Sequence variants of a minibinder against the mini-circle protein

The target was the mini-circle protein of Actinomycetes, and the chain used here may represent one domain of it. The binding site combined helices bearing histidine, tryptophan and charged side chains with neighboring loops that mixed acidic and nonpolar residues. All structures were modelled, and the effect of each mutation was inferred from a prediction of the interface rather than measured.

Target sequence: MVNTRAAPPHAPERQTLEAFLDVYRVTVVRKATGLTDADGARRLLPSLTTVSGLLRHLADNERSWFREIMAGEDDVPSLWSAEDPDAEFRVTQDDTVATLIADYETACAESRATIEAFNLEDRCVGLEQQYTLRWILLHMLEETARHAGHLDILRELLDGKTGE

Starting sequence of the 89-residue helical binder: SFLDALSFQELVDLLLAVASSERMKDPDRADQGINLANRQRRRMQRVDRGRREAARGGGTSAEELDREEEEVFRELRDMIAFLLEIVAQ

Folding the sequences together gives this model.
Amino acid sequence: MVNTRAAPPHAPERQTLEAFLDVYRVTVVRKATGLTDADGARRLLPSLTTVSGLLRHLADNERSWFREIMAGEDDVPSLWSAEDPDAEFRVTQDDTVATLIADYETACAESRATIEAFNLEDRCVGLEQQYTLRWILLHMLEETARHAGHLDILRELLDGKTGE
Amino acid sequence: SFLDALSFQELVDLLLAVASSERMKDPDRADQGINLANRQRRRMQRVDRGRREAARGGGTSAEELDREEEEVFRELRDMIAFLLEIVAQ
């Protein structure tokens, strides 16, 4: 079970980083929970950003940074092309809010399992060891928190829910 | 374009530099660039291994390895061009 509380303020660095990231992972799921598939895919902004699109994007980011870059795994899918640079934000007819939440939760669990093998100071296997696990955790915290803020606004526009 | 003259390492270095530029205002697109750089490095490593194996009389044909390499370079150039348009705005 993922702990939804932030770590105690005196917790070791590793525990603190993981706990803060998990708070925002839970927030992402909560802000999408209970929406219809139509509302999840509804465009409320000039950009392609939707609740369901952000879930897909965040699951892709989890896998790319932890499994692909940190651990060096080869079989992580990628959808980017010059012809469709927005593919990871698109919602297909087969996507539902429920399936996107489930996939995001799966990606998060994969990330947690993957990084058990590494210490904060370990360099990633990919990209010629350019990033430490510490840096990747901070970057994913930053990315997840930023999109949680986007989800806060989108959810409020869709049905008036605010807060946690 | 000038991208056609760059080596593999020069393309990767340029891609990472553009993704980390102070003018890069779209962190999701920066991440796309970084992730592609990682993938293309792995693909080039596989091409290089394949060429060593072919020199020993085994494995993938030289034509298949040449096509893979061309695709690696093309995709790097495409991503750099995509990110440069974002930086220019």

At the outset, the binder's second helix lay across the site, and its third helix met a target loop around Trp80. Each design was made from, and compared with, the best binder up to that point, called the parent sequence. Mutated positions always belong to the binder.

The first design carried Arg39Leu in helix 2, where the arginine had formed a salt bridge with target Glu68 and a hydrogen bond with target Ser78. The result was a large predicted loss, and the mutation was not kept. The binder could no longer be placed reliably on the target. Leucine can make neither polar interaction, which may have contributed.

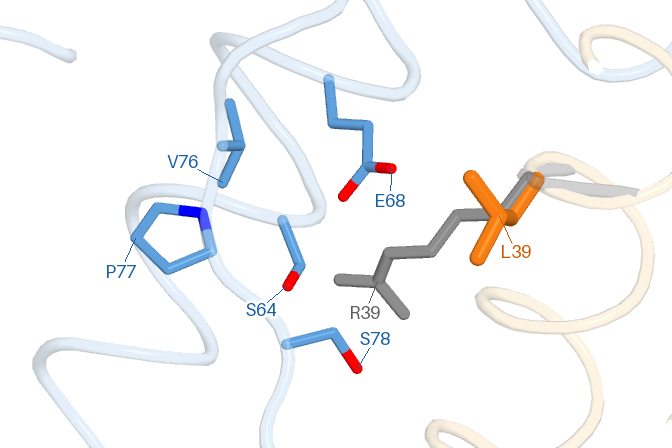
Arg39Leu laid onto the parent's pose near target Glu68 and Ser78, with the old side chain in gray, the new one in orange and target residues in blue. In every panel, a dashed line is a polar contact in that particular model; the description keeps to bonds found in a majority of the models.

Pro27Gln/Arg39Thr/Met79Val changed the same arginine along with Pro27 in helix 2, which rested against target Arg146, and Met79 in helix 3, which lay on target Trp80. This design came out behind in the prediction. Gln27 touched target His139 and Val79 stayed on the tryptophan, but Thr39 found no lasting partner. The missing arginine contacts were a plausible cause, although the three effects could not be separated.

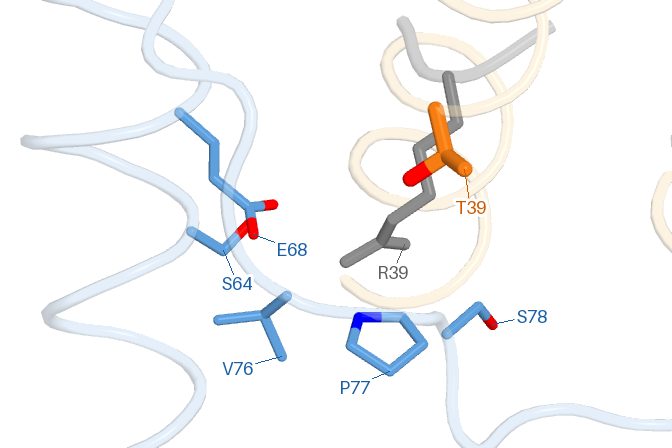
Arg39Thr beside target Ser64, Glu68 and Ser78.

Arg29Gly replaced a helix 2 residue that made a salt bridge with target Asp86 and a hydrogen bond to the backbone of target Pro85. It was computed to be strongly unfavorable. Glycine made no persistent contact, and binder Asp28, Gln32 and Arg39 also lost some packing. The arginine probably helped seat this stretch, and glycine may also have loosened the helix.

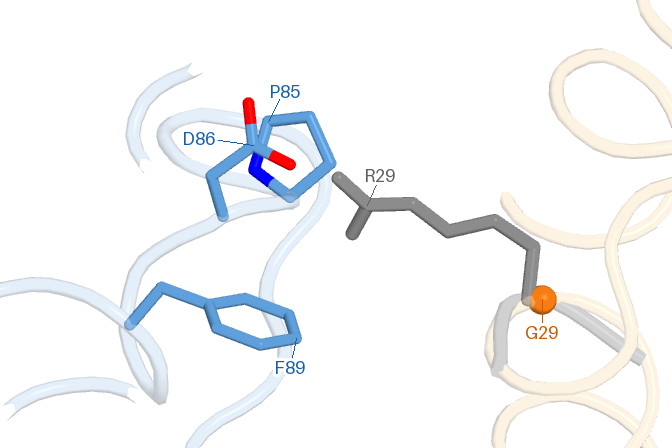
Arg29Gly with target Pro85, Asp86 and Phe89.

Ser20Arg altered helix 1 at a serine that had no consistent contact with the target. The mutation was expected to enhance affinity, and it entered the parent sequence. Arg20 formed hydrogen bonds with target Gln130 and Tyr131, while binder Ile34 lost its contact with that tyrosine. The longer side chain apparently bridged a gap that serine could not.

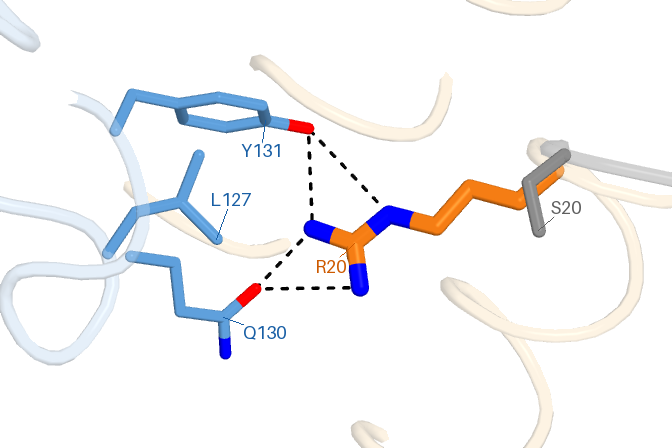
Ser20Arg with target Leu127, Gln130 and Tyr131.

Leu16Trp/Pro27Gln/Arg41His combined the proline substitution near target Arg146 with changes to Leu16 in helix 1, which touched target Leu127, and Arg41 in helix 2, which paired with target Glu128. A predicted loss followed, leaving the parent sequence as it was. Trp16 contacted target Leu127 and Gln130, Gln27 met target His139 and Glu143, and His41 held the original glutamate by a hydrogen bond in place of the salt bridge. These contacts did not single out a cause.

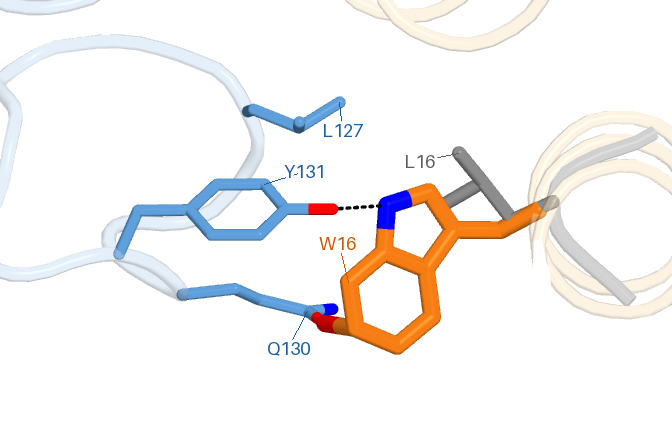
Leu16Trp near target Leu127, Gln130 and Tyr131.

Asp28Gln exchanged an acid in helix 2 for a longer, neutral amide. The aspartate had hydrogen bonded to target His57 and His147, formed a salt bridge with target Arg146 and lain against target Phe89. The design fell far behind in the prediction, with no dependable binding position. This cluster of polar partners likely required the charge or short reach of aspartate, or both.

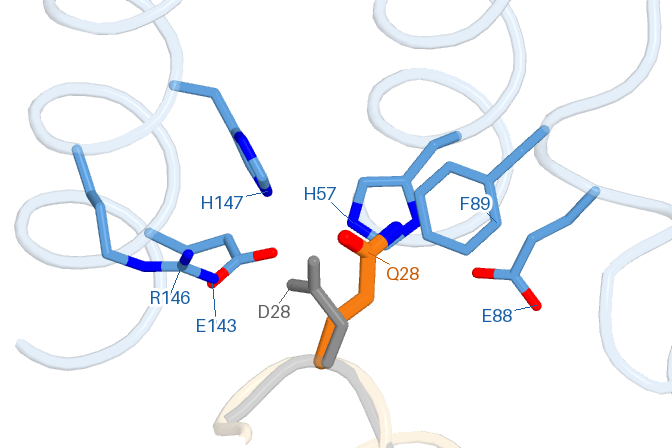
Asp28Gln laid onto the parent's pose among target His57, Phe89, Arg146 and His147.

One turn along the helix, Asp31Ala replaced a residue that hydrogen bonded to target Trp65 and His139 while lying close to the like charge of target Glu143. It was expected to reduce affinity sharply. Ala31 retained only packing against the tryptophan, and helix 1 lost hydrogen bonds to target Glu128 and Tyr131. The aspartate's bonds seemed to outweigh any repulsion from the nearby glutamate.

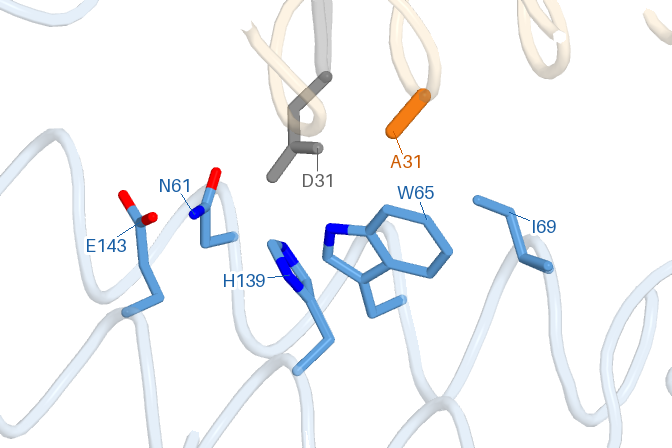
Asp31Ala with target Trp65, His139 and Glu143.

Asp28Leu/Ile34Met/Phe82Trp changed the aspartate beside the target histidines, Ile34 in helix 2 against target Trp65 and Leu127, and Phe82 in helix 3 against target Trp80 and Pro85. The predicted loss was large. Leu28 made only packing contacts, Met34 kept target Trp65, and Trp82 kept both partners. The binder shifted, its Asp31 took over target His57 and His147, and its Arg20 lost both hydrogen bonds. Given the Asp28Gln result, removal of the aspartate was the likeliest cause, though the other mutations may have contributed.

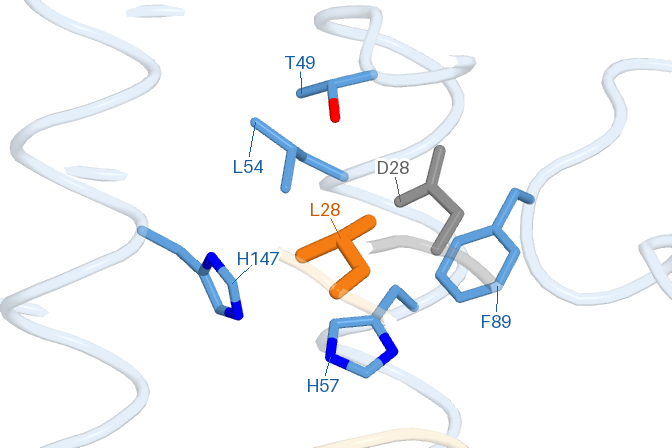
Asp28Leu near target Leu54, His57, Phe89 and His147, with the parent laid onto the new pose.

Pro27Trp/Asn38Val/Arg42Asn lay entirely in helix 2. Besides the proline on target Arg146, it replaced an asparagine bonded to the backbone of target Leu127 and an arginine paired with target Glu68 and Asp74. The combination was computed to be highly unfavorable. All three new residues touched the target, but the backbone hydrogen bond and both salt bridges were gone. Packing was probably a poor substitute for them, although no single mutation could be blamed.

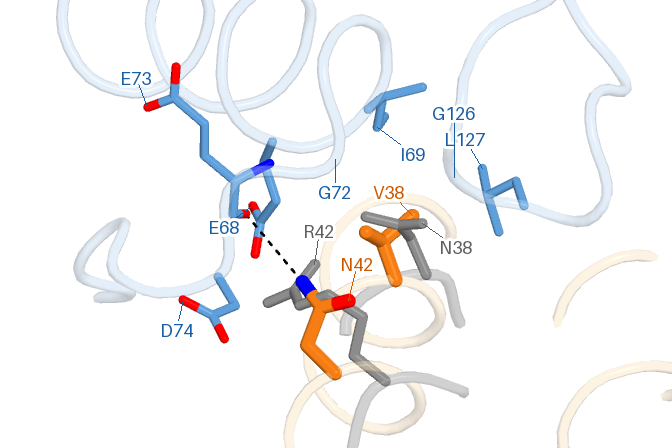
Asn38Val and Arg42Asn with target Glu68, Ile69, Asp74 and Leu127.

Gln9His replaced a helix 1 glutamine that hydrogen bonded to target Glu128. Affinity was expected to fall. His9 made no stable contact, suggesting that the rigid ring could not reproduce the reach of the flexible amide.

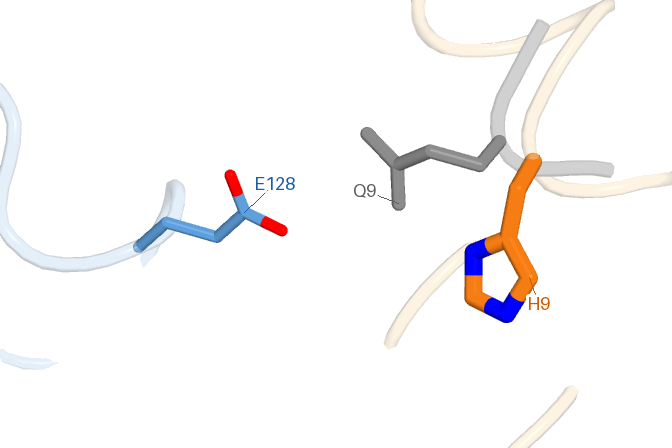
Gln9His and target Glu128.

Arg20Asn shortened the helix 1 side chain that bonded to target Gln130 and Tyr131. The prediction put it behind the parent sequence, so arginine stayed. Asn20 only grazed those residues. As with serine, a polar group seemed insufficient without the length to deliver it.

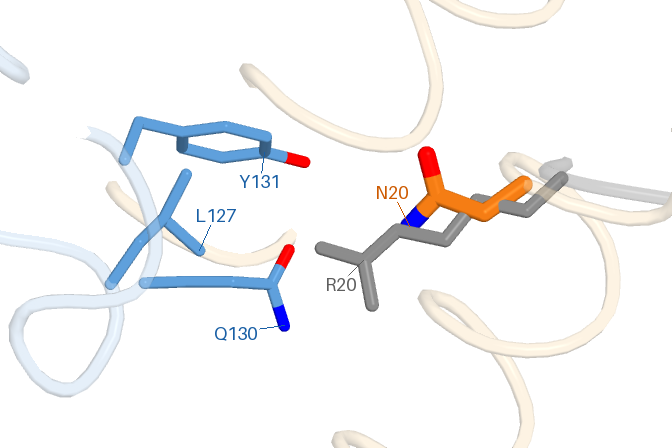
Arg20Asn beside target Gln130 and Tyr131.

Met79Arg placed a charge in helix 3 where methionine had lain on target Trp80. This gave a large predicted loss. Arg79 instead contacted target Pro85 and the backbone of target Ser81. Other binder residues moved against the tryptophan, while binder Gln32 lost its packing there. A nonpolar side chain at position 79 probably suited the ring and its surroundings better.

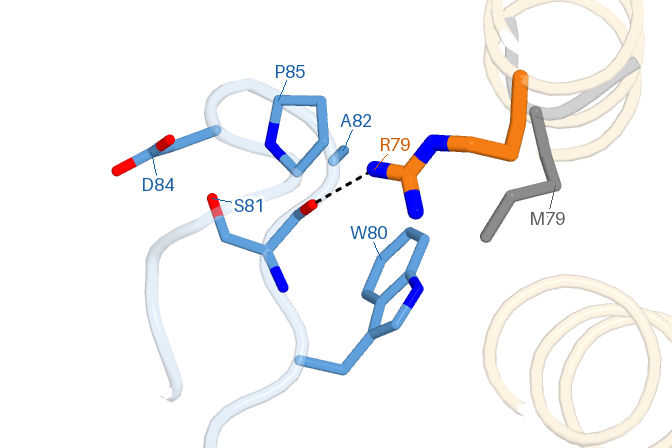
Met79Arg with target Trp80, Ser81 and Pro85.

Asn35Ile changed a helix 2 residue that only brushed target Ser64, Trp65 and Ile69. It came out ahead in the prediction and joined Arg20 in the parent sequence. Ile35 packed against target Ser64 and Trp80, and binder Leu36 gained contacts with target Trp80 and Ala82, although binder Phe82 left the tryptophan. The branched nonpolar side chain likely filled a space that asparagine had occupied loosely.

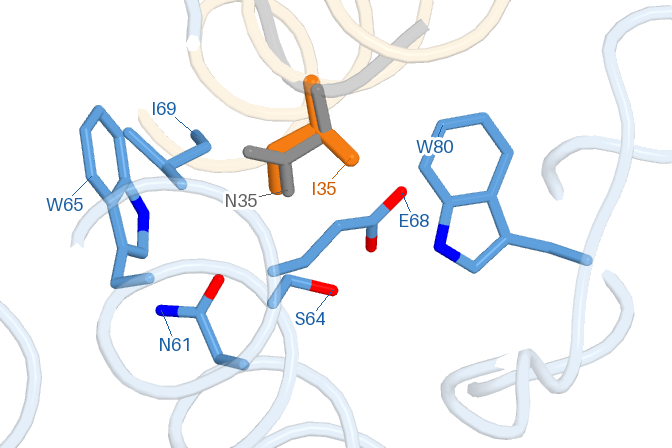
Asn35Ile among target Ser64, Trp65, Ile69 and Trp80.

Pro27Arg/Leu36Phe/Phe82Gln altered the proline on target Arg146, the helix 2 leucine on target Trp80 and Ala82, and the phenylalanine on target Pro85. It was expected to reduce affinity greatly and was set aside. Arg27 paired with target Glu142 but lay near the positive charge of target Arg146. Phe36 kept the leucine's partners, Gln82 bonded to the backbone of target Ala82, and binder Met79 lost the tryptophan. Charge repulsion and poorer helix 3 packing were both possible causes.

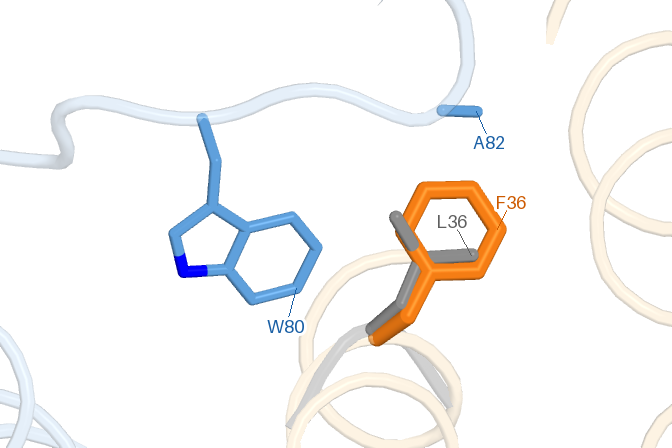
Leu36Phe against target Trp80 and Ala82.

Glu75Gln neutralized a helix 3 residue that touched target Ala82 and bonded to its backbone. Predicted affinity was essentially unchanged, and the parent sequence was retained. Gln75 preserved those contacts and added a hydrogen bond to target Glu83. Binder Glu71 also came near that acid, perhaps offsetting the benefit.

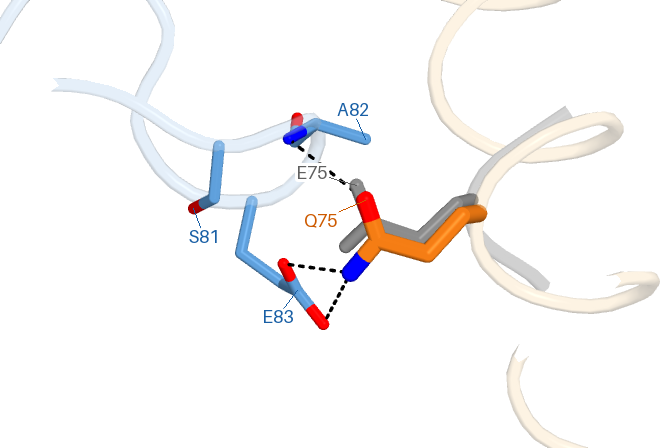
Glu75Gln with target Ser81, Ala82 and Glu83.

Arg39Glu reversed the charge of a helix 2 residue that now bonded to target Ser64 and Ser78 and paired with target Glu68. It was computed to be unfavorable. Glu39 touched target Pro77 and bonded to the backbone of target Ser78, but the salt bridge disappeared and binder Ile35 lost target Trp80. Arginine's reach and multiple bonds probably explained its advantage over every replacement tried. The contacts did not explain why charge reversal cost less than leucine had in an earlier parent sequence.

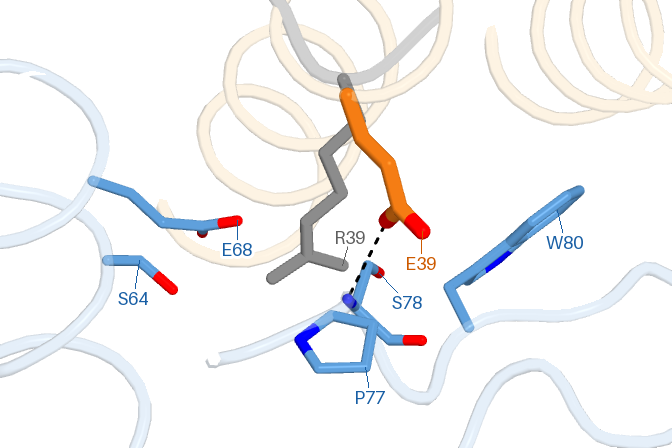
Arg39Glu near target Glu68, Pro77 and Ser78.

Arg41Leu/Glu75Gln/Asp78Ile replaced the helix 2 arginine paired with target Glu128 and two helix 3 acids that touched target Ala82. The outcome was a predicted gain, and all three mutations were kept. Leu41 packed against target Leu127 and Glu128, Gln75 bonded to target Glu83, and Ile78 lay on target Ala82 and Glu83. Added nonpolar contact and less negative charge beside an acidic loop may both have helped. Since Glu75Gln alone had made little difference, the gain presumably required at least one of the other two mutations.

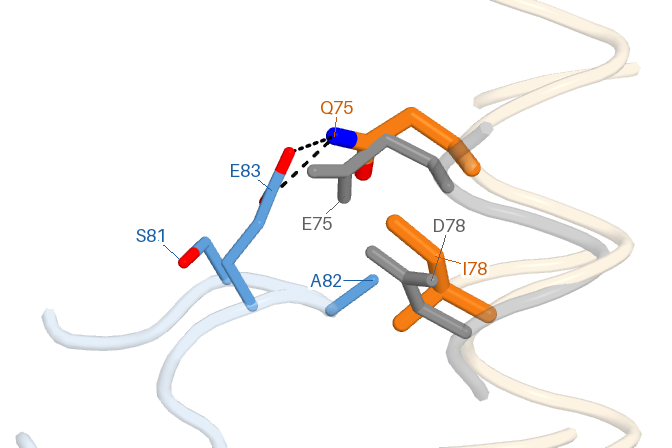
Glu75Gln and Asp78Ile with target Ser81, Ala82 and Glu83.

The best design overall therefore carried Ser20Arg/Asn35Ile/Arg41Leu/Glu75Gln/Asp78Ile. It came out far ahead of the starting binder in the prediction, and its interface was modelled with confidence.

Final sequence: SFLDALSFQELVDLLLAVARSERMKDPDRADQGIILANRQLRRMQRVDRGRREAARGGGTSAEELDREEEEVFRQLRIMIAFLLEIVAQ

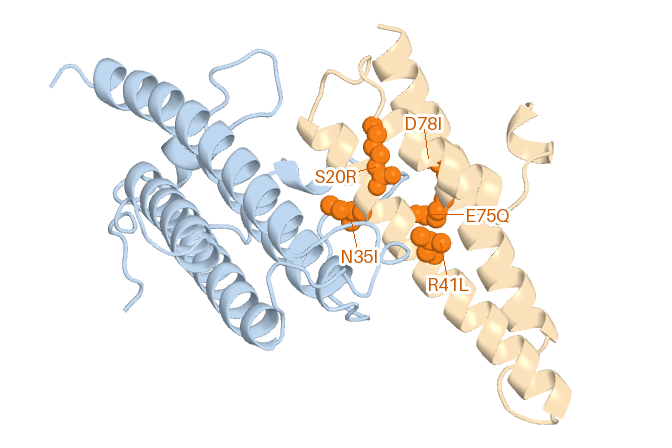
The whole final complex, with the target in pale blue, the binder in pale orange and side chains that differ from the start as orange spheres.

Taken together, the predictions favored a binder anchored by polar residues on helix 2. Asp28 faced target His57, His147 and Arg146, and Asp31 faced target Trp65 and His139, while Arg29 and Arg39 engaged target Asp86 and Glu68, respectively. Single mutations supported each of these choices, whereas the case for keeping binder Pro27, Asn38 and Arg42 rested on combined changes. On helix 1, the predictions favored long hydrogen bond donors, Gln9 and Arg20, that could reach the target loop from Glu128 to Tyr131.

Around these anchors, the predictions favored nonpolar side chains, with Ile35 and Met79 against target Trp80 and, on evidence from a combined design, Leu41 by target Leu127 and Ile78 by target Ala82. They argued against removing the anchoring charges, shortening residue 20 or placing arginine at position 79. Added nonpolar character was computed to help most clearly where a polar residue had made only glancing contact, and it fared poorly where it displaced several hydrogen bonds or salt bridges.